Side chains at the interface between a minibinder and GumN

Our target is the polysaccharide biosynthesis protein GumN, from Aurantimonadaceae: MTASLARPLAALRRLRHLSPALAAAGLLFVTPAAATDSENDCRGRNLVETLRADGRLAAVEAAAAATPNGEGKLFRIERDGVAPSFLFGTMHLSDPRVLVLPPPAEAAFAAADRLVIETIDIADPAKAAAAFFAHPEFVNLPRGETLATLLDPADLAMVEAGLTARGIPLQSVQTLQPWFTAVSLMLPACETARKDEGEAVLDTALAERAAAAGKPVDGLETAAEQLEALASLSLDLQLESLVATVALADRMPDILETMLALYVDGRIAMIMPVIEAAVPNGGLLVGAGEGYAEFERRVVTERNQRMVERMQPMLDDGGAFVAVGALHLPGDAGLVALLRQEGWTVTRADGDR

Our starting design is a minibinder of 93 residues: DSVKFLGESSATVQKKNYELQIKSKLYDVTYDGKKLRILVDKVKITDKKTGKTENVIVFHFLDKDNKVIYKLFPFEDGDMIFAPGDVNLLPKD

Predicted starting complex, target first:
Amino acid sequence: MTASLARPLAALRRLRHLSPALAAAGLLFVTPAAATDSENDCRGRNLVETLRADGRLAAVEAAAAATPNGEGKLFRIERDGVAPSFLFGTMHLSDPRVLVLPPPAEAAFAAADRLVIETIDIADPAKAAAAFFAHPEFVNLPRGETLATLLDPADLAMVEAGLTARGIPLQSVQTLQPWFTAVSLMLPACETARKDEGEAVLDTALAERAAAAGKPVDGLETAAEQLEALASLSLDLQLESLVATVALADRMPDILETMLALYVDGRIAMIMPVIEAAVPNGGLLVGAGEGYAEFERRVVTERNQRMVERMQPMLDDGGAFVAVGALHLPGDAGLVALLRQEGWTVTRADGDR
Amino acid sequence: DSVKFLGESSATVQKKNYELQIKSKLYDVTYDGKKLRILVDKVKITDKKTGKTENVIVFHFLDKDNKVIYKLFPFEDGDMIFAPGDVNLLPKD
């Protein structure tokens, strides 16, 4: 009885770990973690304690403290004569700790006149598919190139072994851009199981709630623009990230639990430095160093500039709840700083509780 | 950008171990200035032995001669599998 659809469904499950349109910003920077109470067995450790025990935590906290607006997930956006709007940092997961909004964020969402998210293309499956089909170059390697032609033999063997351990045949991803495969390998089994049961990730859950309440849902980007950002990374960087992701497979539960715990606590600027410090070669996973500068520019900073420009009409109308990946909020080039440069008063709205 | 519905059809395909109930919708989609023909198959897979079902959506990108160039296998949770047109992930038996 329990094995009825096992063979064909097993092939589908082995290939079902790829979510490029919805994951473009969230999965690359804030990867899924955690389980319900009944799924605690797939939950990793919070690596912040490792850093404390070996004396590295203070340096990581100092680096995070140097980042402006690095604390909090909810910010109020105000200007004289305009109804207040809110900026909320999301994590693109279905974990209950993520789906339950902090009370101030829940109140702001309920009171808002509209929802603004990164893209509305996810709400129309034909449009989401069109983003991939209109731009196969964002997902496929150039003709004649494969992982086998691009990786040296040792790295290729490591990648194939890691894929095989997850039930993914190398042949099914041979011609895909490495970023696409790397993103899919970051999704833990607990998150996959929740998605198989039909649980929506936070961003989608918010959009469904707004639509059910008769509120407009607006997008700041297209799915194609998100894919383009990832596909614009140099091939060498994409390959290094894929190899690092495979090499860190056994650590992924700890990485994801750490990111989720920091997100829940509103310690957004800690997320990247903690992973960089606590995980061997974790800098390649999160893109630290000078090679990371291109990654941060393409995937975070340039998107921030575009999103700020496009949200101005909605903020001018007032009463907007703006929900975007949490890594977009902090820093000199973050959305909080950019909105202040546009003349908005932006203040933390108590997202730490 | 636009989505134009062109038509729909349905079919039931009997396999040795599975029944596939397929509901198909055909669209012309304009996206980023490109005209795309997209076939959407909603497939209900029934295991003949147990009666258990599973639902799968498959998007097909068609060229002007209705040849399948690419497929996308999205799942309800947003995960997707992008594949060349000759790949089939549905039960064959």

Let's look at the site. It centres on a largely helical stretch of the target, from P125 to N140, where the small side chains of A129, A130 and A134 surround the aromatic rings of F132 and F133. The binder lays a set of strands across this surface, and its L36, I38, F59, F61, Y70, L72 and F82 all meet target F133. Nearby, binder Y31 forms a hydrogen bond with target D121, and binder D32 with target H135. Other parts of the binder rest against the target's N-terminal region.

Every structure and outcome here is computed, and none has been checked by experiment. At each step we make a mutation in the best design so far, which we call the baseline, and compare the two.

Step 1. I38V, on the binder's third strand, is predicted to weaken binding greatly. In the baseline, I38 sits against target A130 and F133, in the middle of the hydrophobic patch. Valine keeps the branched shape and is only one carbon smaller, yet the variant has no reliable placement on the target, so we have no new contacts to inspect. A reasonable inference is that this position needs isoleucine's reach to fill the space beside a small alanine. We keep I38.

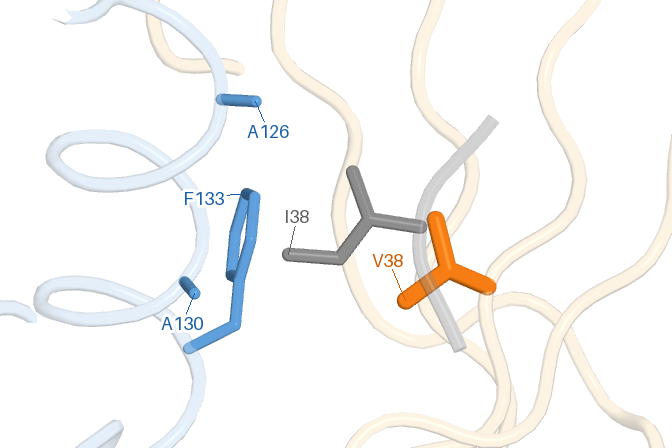
Close-up of I38V, with the old side chain in gray, the new one in orange, and target residues A126, A130 and F133 in blue. Dashes in these pictures mark polar contacts in a single prediction; the text goes by what most predictions agree on, which may be fewer bonds.

Step 2. On the sixth strand, F82I comes out behind in the prediction. The phenylalanine nestles among target F132, F133 and V139, whereas the isoleucine variant cannot be docked with confidence. Both side chains are hydrophobic, so the difference probably lies in size and shape: a broad, flat ring can cover neighbouring aromatic rings in a way that a shorter, branched chain cannot. F82 stays.

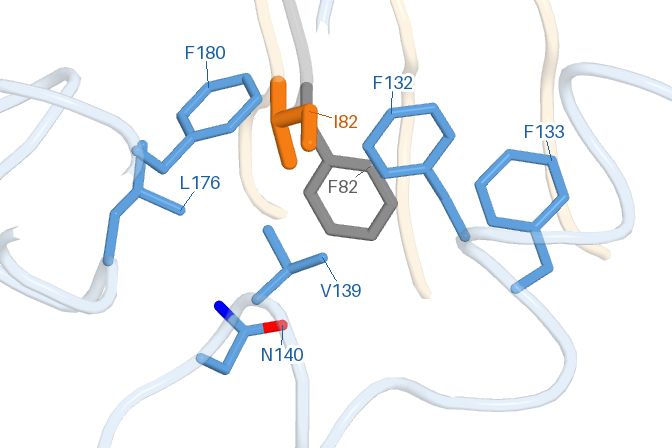
The F82I mutation, shown with target F132, F133, V139, N140, L176 and F180.

Step 3. E54D, on the fourth strand, leaves predicted binding about the same. The glutamate only grazes target L5 and L9, and the shorter aspartate just brushes L9. The negative charge is preserved and there is little contact to lose, which may be why the exchange matters so little. With nothing gained, the baseline keeps E54.

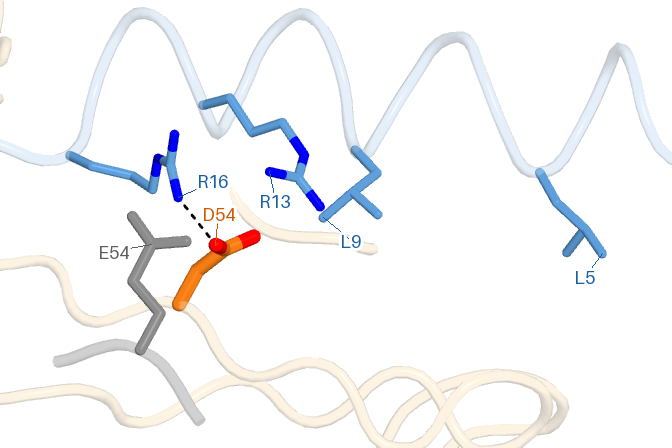
A view of E54D with target L5, L9, R13 and R16.

Step 4. Y70I, on the fifth strand, falls far behind in the prediction. The tyrosine does two jobs in this baseline: it lies against target F133 and P136, and it forms a hydrogen bond with target N140. Isoleucine has neither the ring nor the hydroxyl, and no dependable arrangement of the complex emerges. This mutation alone cannot tell us which loss matters more. We retain the tyrosine.

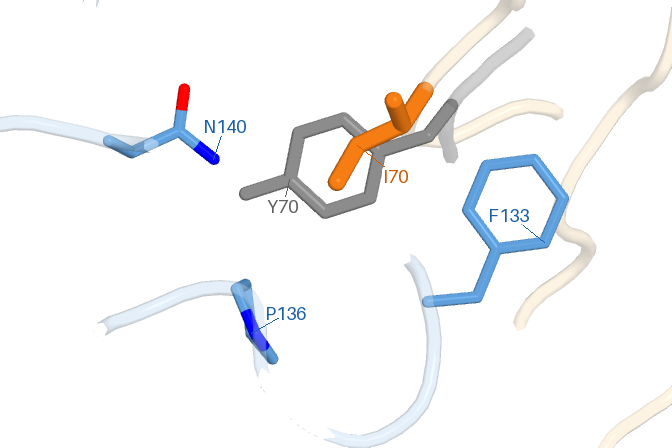
Y70I in close-up, alongside target F133, P136 and N140.

Step 5. Y70F is predicted to weaken binding sharply. This is a cleaner comparison, because phenylalanine keeps the ring that meets target F133 and P136 and lacks only the hydroxyl. Even so, the binder's position on the target becomes uncertain. The hydroxyl therefore seems important in this baseline, plausibly because its hydrogen bond to target N140 helps hold the binder in register. The mutation is set aside.

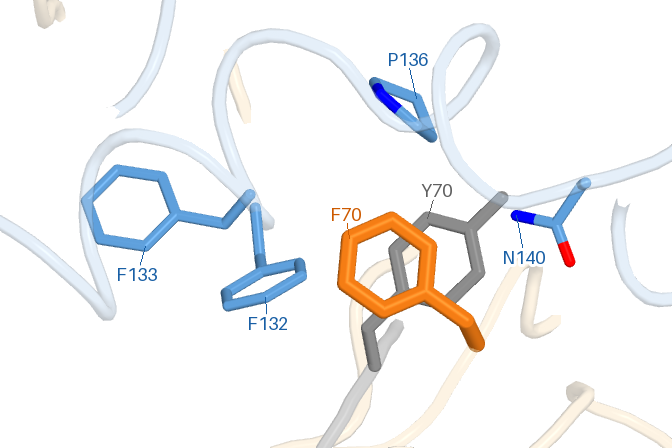
The Y70F mutation, with target F132, F133, P136 and N140 around it.

Step 6. With Y70E, the design comes out well behind in the prediction. Glutamate could in principle accept a hydrogen bond from target N140, but it gives up the ring and brings a charge toward the nonpolar F133 and P136. Again there is no trustworthy pose to examine. Taken together, these substitutions suggest that the position benefits from an aromatic surface and a polar tip in the same side chain. Y70 remains.

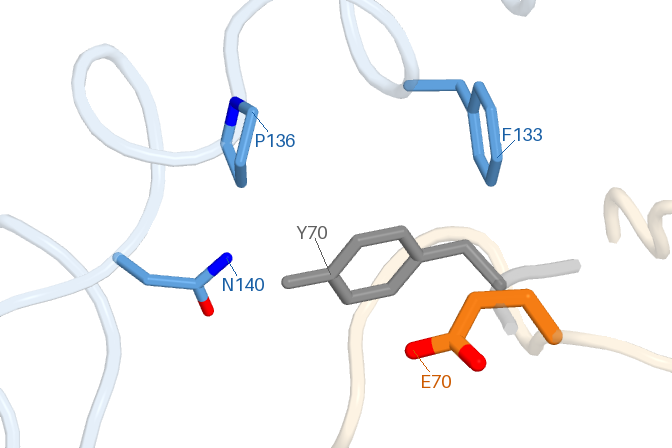
A view of Y70E beside target F133, P136 and N140.

Step 7. M80K, on the sixth strand, is predicted to weaken binding. The methionine leans on target F132, while the lysine finds no lasting partner and the binder adopts a different pose. Both side chains are long and flexible, but lysine ends in a charge that is costly to bury, which may disfavor the original arrangement. Our baseline is still the starting design.

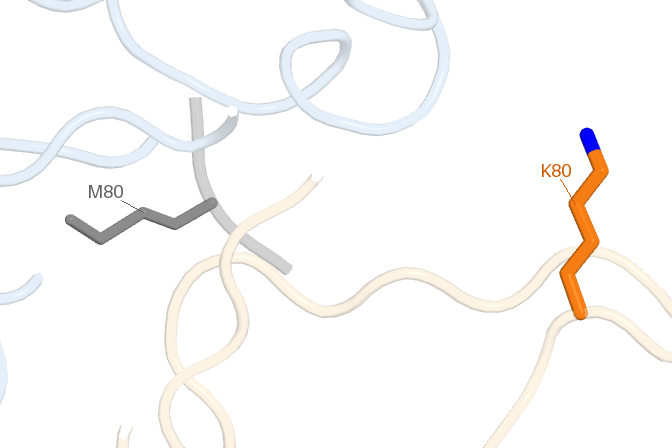
Close-up of M80K, with the old binder laid onto the new pose.

Step 8. Next door, D79I is predicted to strengthen binding greatly. The aspartate lies against target R16 and H17. With isoleucine the pose shifts, and the side chain meets target I168, S184 and L185, while binder V29 gains contact with target A130. A branched hydrocarbon suits those isoleucine and leucine partners, so added hydrophobic burial is a likely explanation, although the wider repositioning may contribute too. We carry D79I forward as the new baseline.

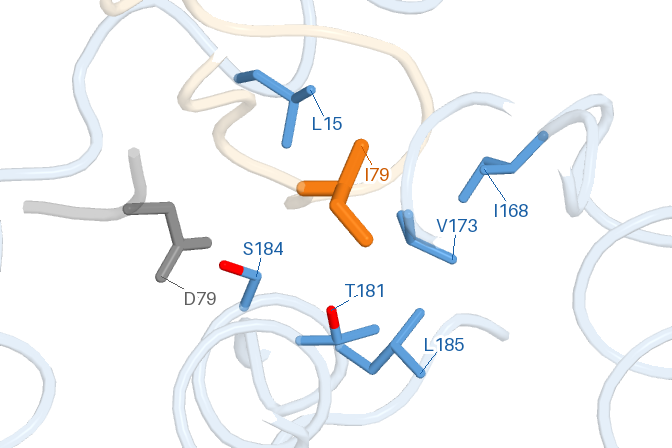
D79I, with the old binder laid onto the new pose and target L15, I168, V173, T181, S184 and L185 drawn.

Step 9. L72M, on the fifth strand, comes out roughly level with this baseline in the prediction. The leucine now touches target F132 and F133. Methionine keeps both partners and also reaches target A129 as the binder shifts. Either nonpolar side chain appears able to fill this space, and we see that an added contact need not improve a design. We stay with L72.

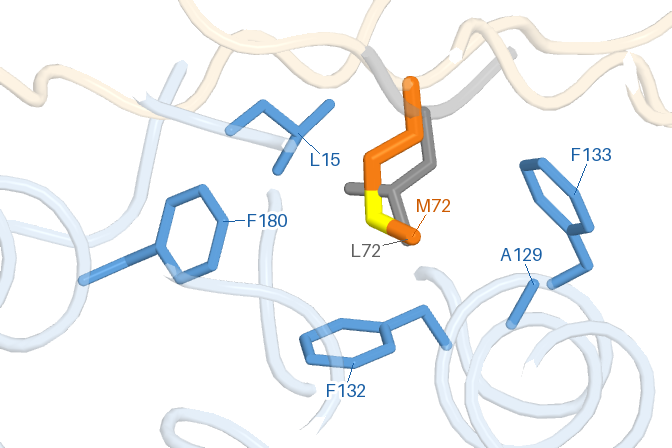
The L72M mutation among target L15, A129, F132, F133 and F180.

Step 10. The prediction puts F59I, on the fourth strand, behind the baseline. The phenylalanine spans target P125, A129 and F133, whereas isoleucine holds the latter two and loses P125. The pose moves, and binder F82 picks up target L176, evidently without making up the difference. The larger ring probably helps by covering more of the target helix. F59 is kept.

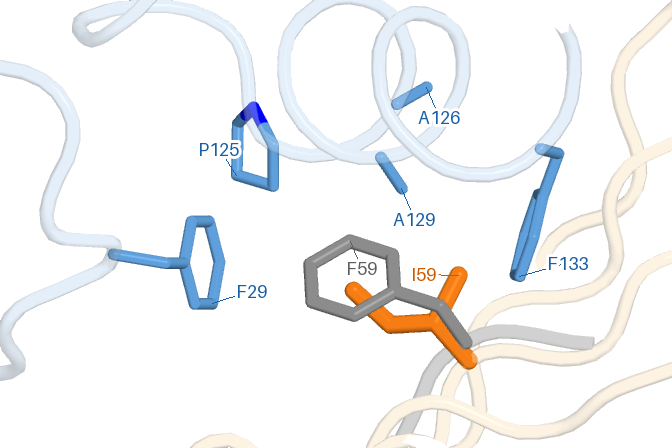
Close-up of F59I with target F29, P125, A126, A129 and F133.

Step 11. Y70T is predicted to weaken binding. In the current baseline, Y70 still rests on target F133 and P136, though it no longer shows the hydrogen bond to N140. The much smaller threonine only skims F133, and binder F82 also loses its contact with target P136. Lost packing is thus the likelier cause here. The setback is smaller than for the earlier mutations at this position, but the baseline differs, so we cannot call threonine the better substitute. We keep Y70.

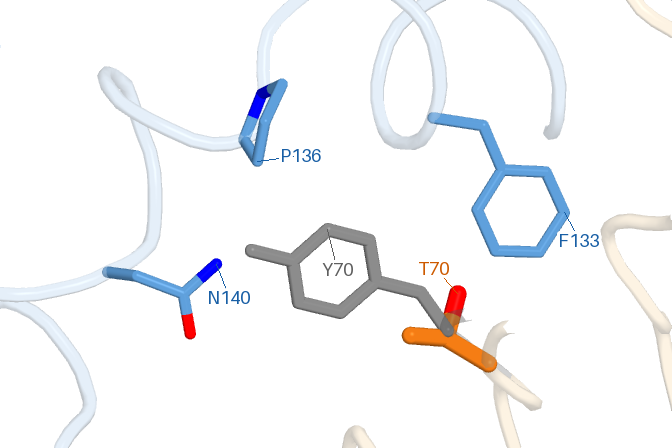
Y70T, shown with target F133, P136 and N140.

Step 12. F75D, on the fifth strand, makes little difference to predicted binding. The phenylalanine touches target P169. After a shift in pose, the aspartate meets target L18 instead, and binder D32 settles against target H135. That such a drastic chemical change is tolerated suggests that this ring carries little of the interface, or that the rearrangement offsets its loss. The baseline retains F75.

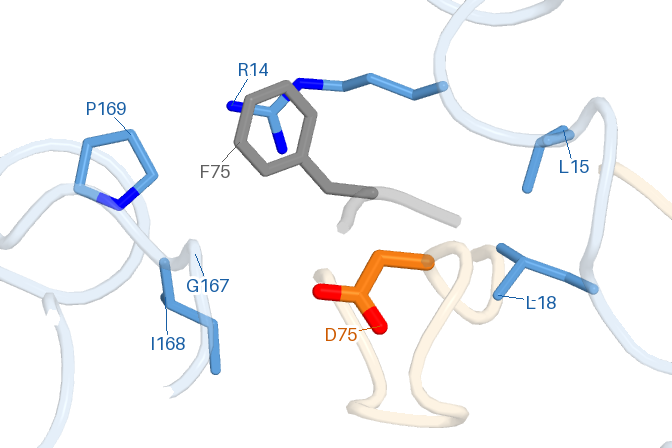
A view of F75D with target R14, L15, L18, G167, I168 and P169.

Step 13. P74V, also on the fifth strand, comes out ahead in the prediction. The proline contacts target L12 and L15, while the valine has no consistent contact with the target, and the pose shifts. The contacts do not explain the gain. One possibility lies within the binder: valine favors strands and supplies the backbone NH that proline lacks, so it may give a more regular sheet. We carry P74V forward.

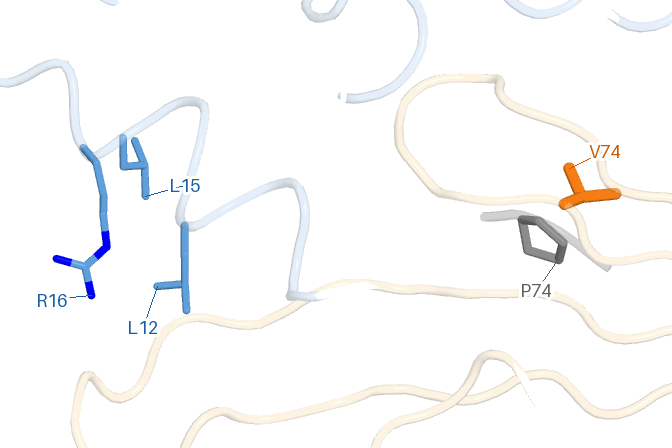
The P74V mutation, with target L12, L15 and R16.

The best design of the series is P74V+D79I. It comes out far ahead of the start in the prediction, and its interface is modelled with confidence.

Here is its sequence: DSVKFLGESSATVQKKNYELQIKSKLYDVTYDGKKLRILVDKVKITDKKTGKTENVIVFHFLDKDNKVIYKLFVFEDGIMIFAPGDVNLLPKD

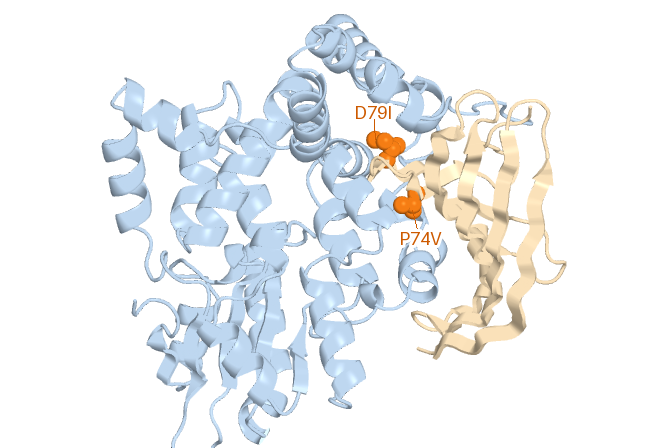
The whole final complex, with the target in pale blue, the binder in pale orange, and the side chains of P74V+D79I as orange spheres.

So what does this target want from a binder? The predictions favor a close-fitting hydrophobic face over target F132, F133 and the neighbouring alanines. On the binder, that means the full length of isoleucine at 38, aromatic rings at 59 and 82, and tyrosine at 70, with either leucine or methionine at 72. Binder Y31 and D32 supply hydrogen bonds to target D121 and H135 in both the starting and final models, although no step tests them.

The predictions also favor a nonpolar stretch on the sixth strand. Binder I79 faces target I168 and L185, and binder M80, in the final model, lies against target F180 and makes a backbone hydrogen bond to target S184. Valine is preferred to proline at binder position 74, while positions 54 and 75 tolerate aspartate. The changes to avoid, by these predictions, are trimming the side chains gathered around target F133, removing the hydroxyl of binder Y70, and placing charged residues like those seen here at binder positions 70, 79 or 80.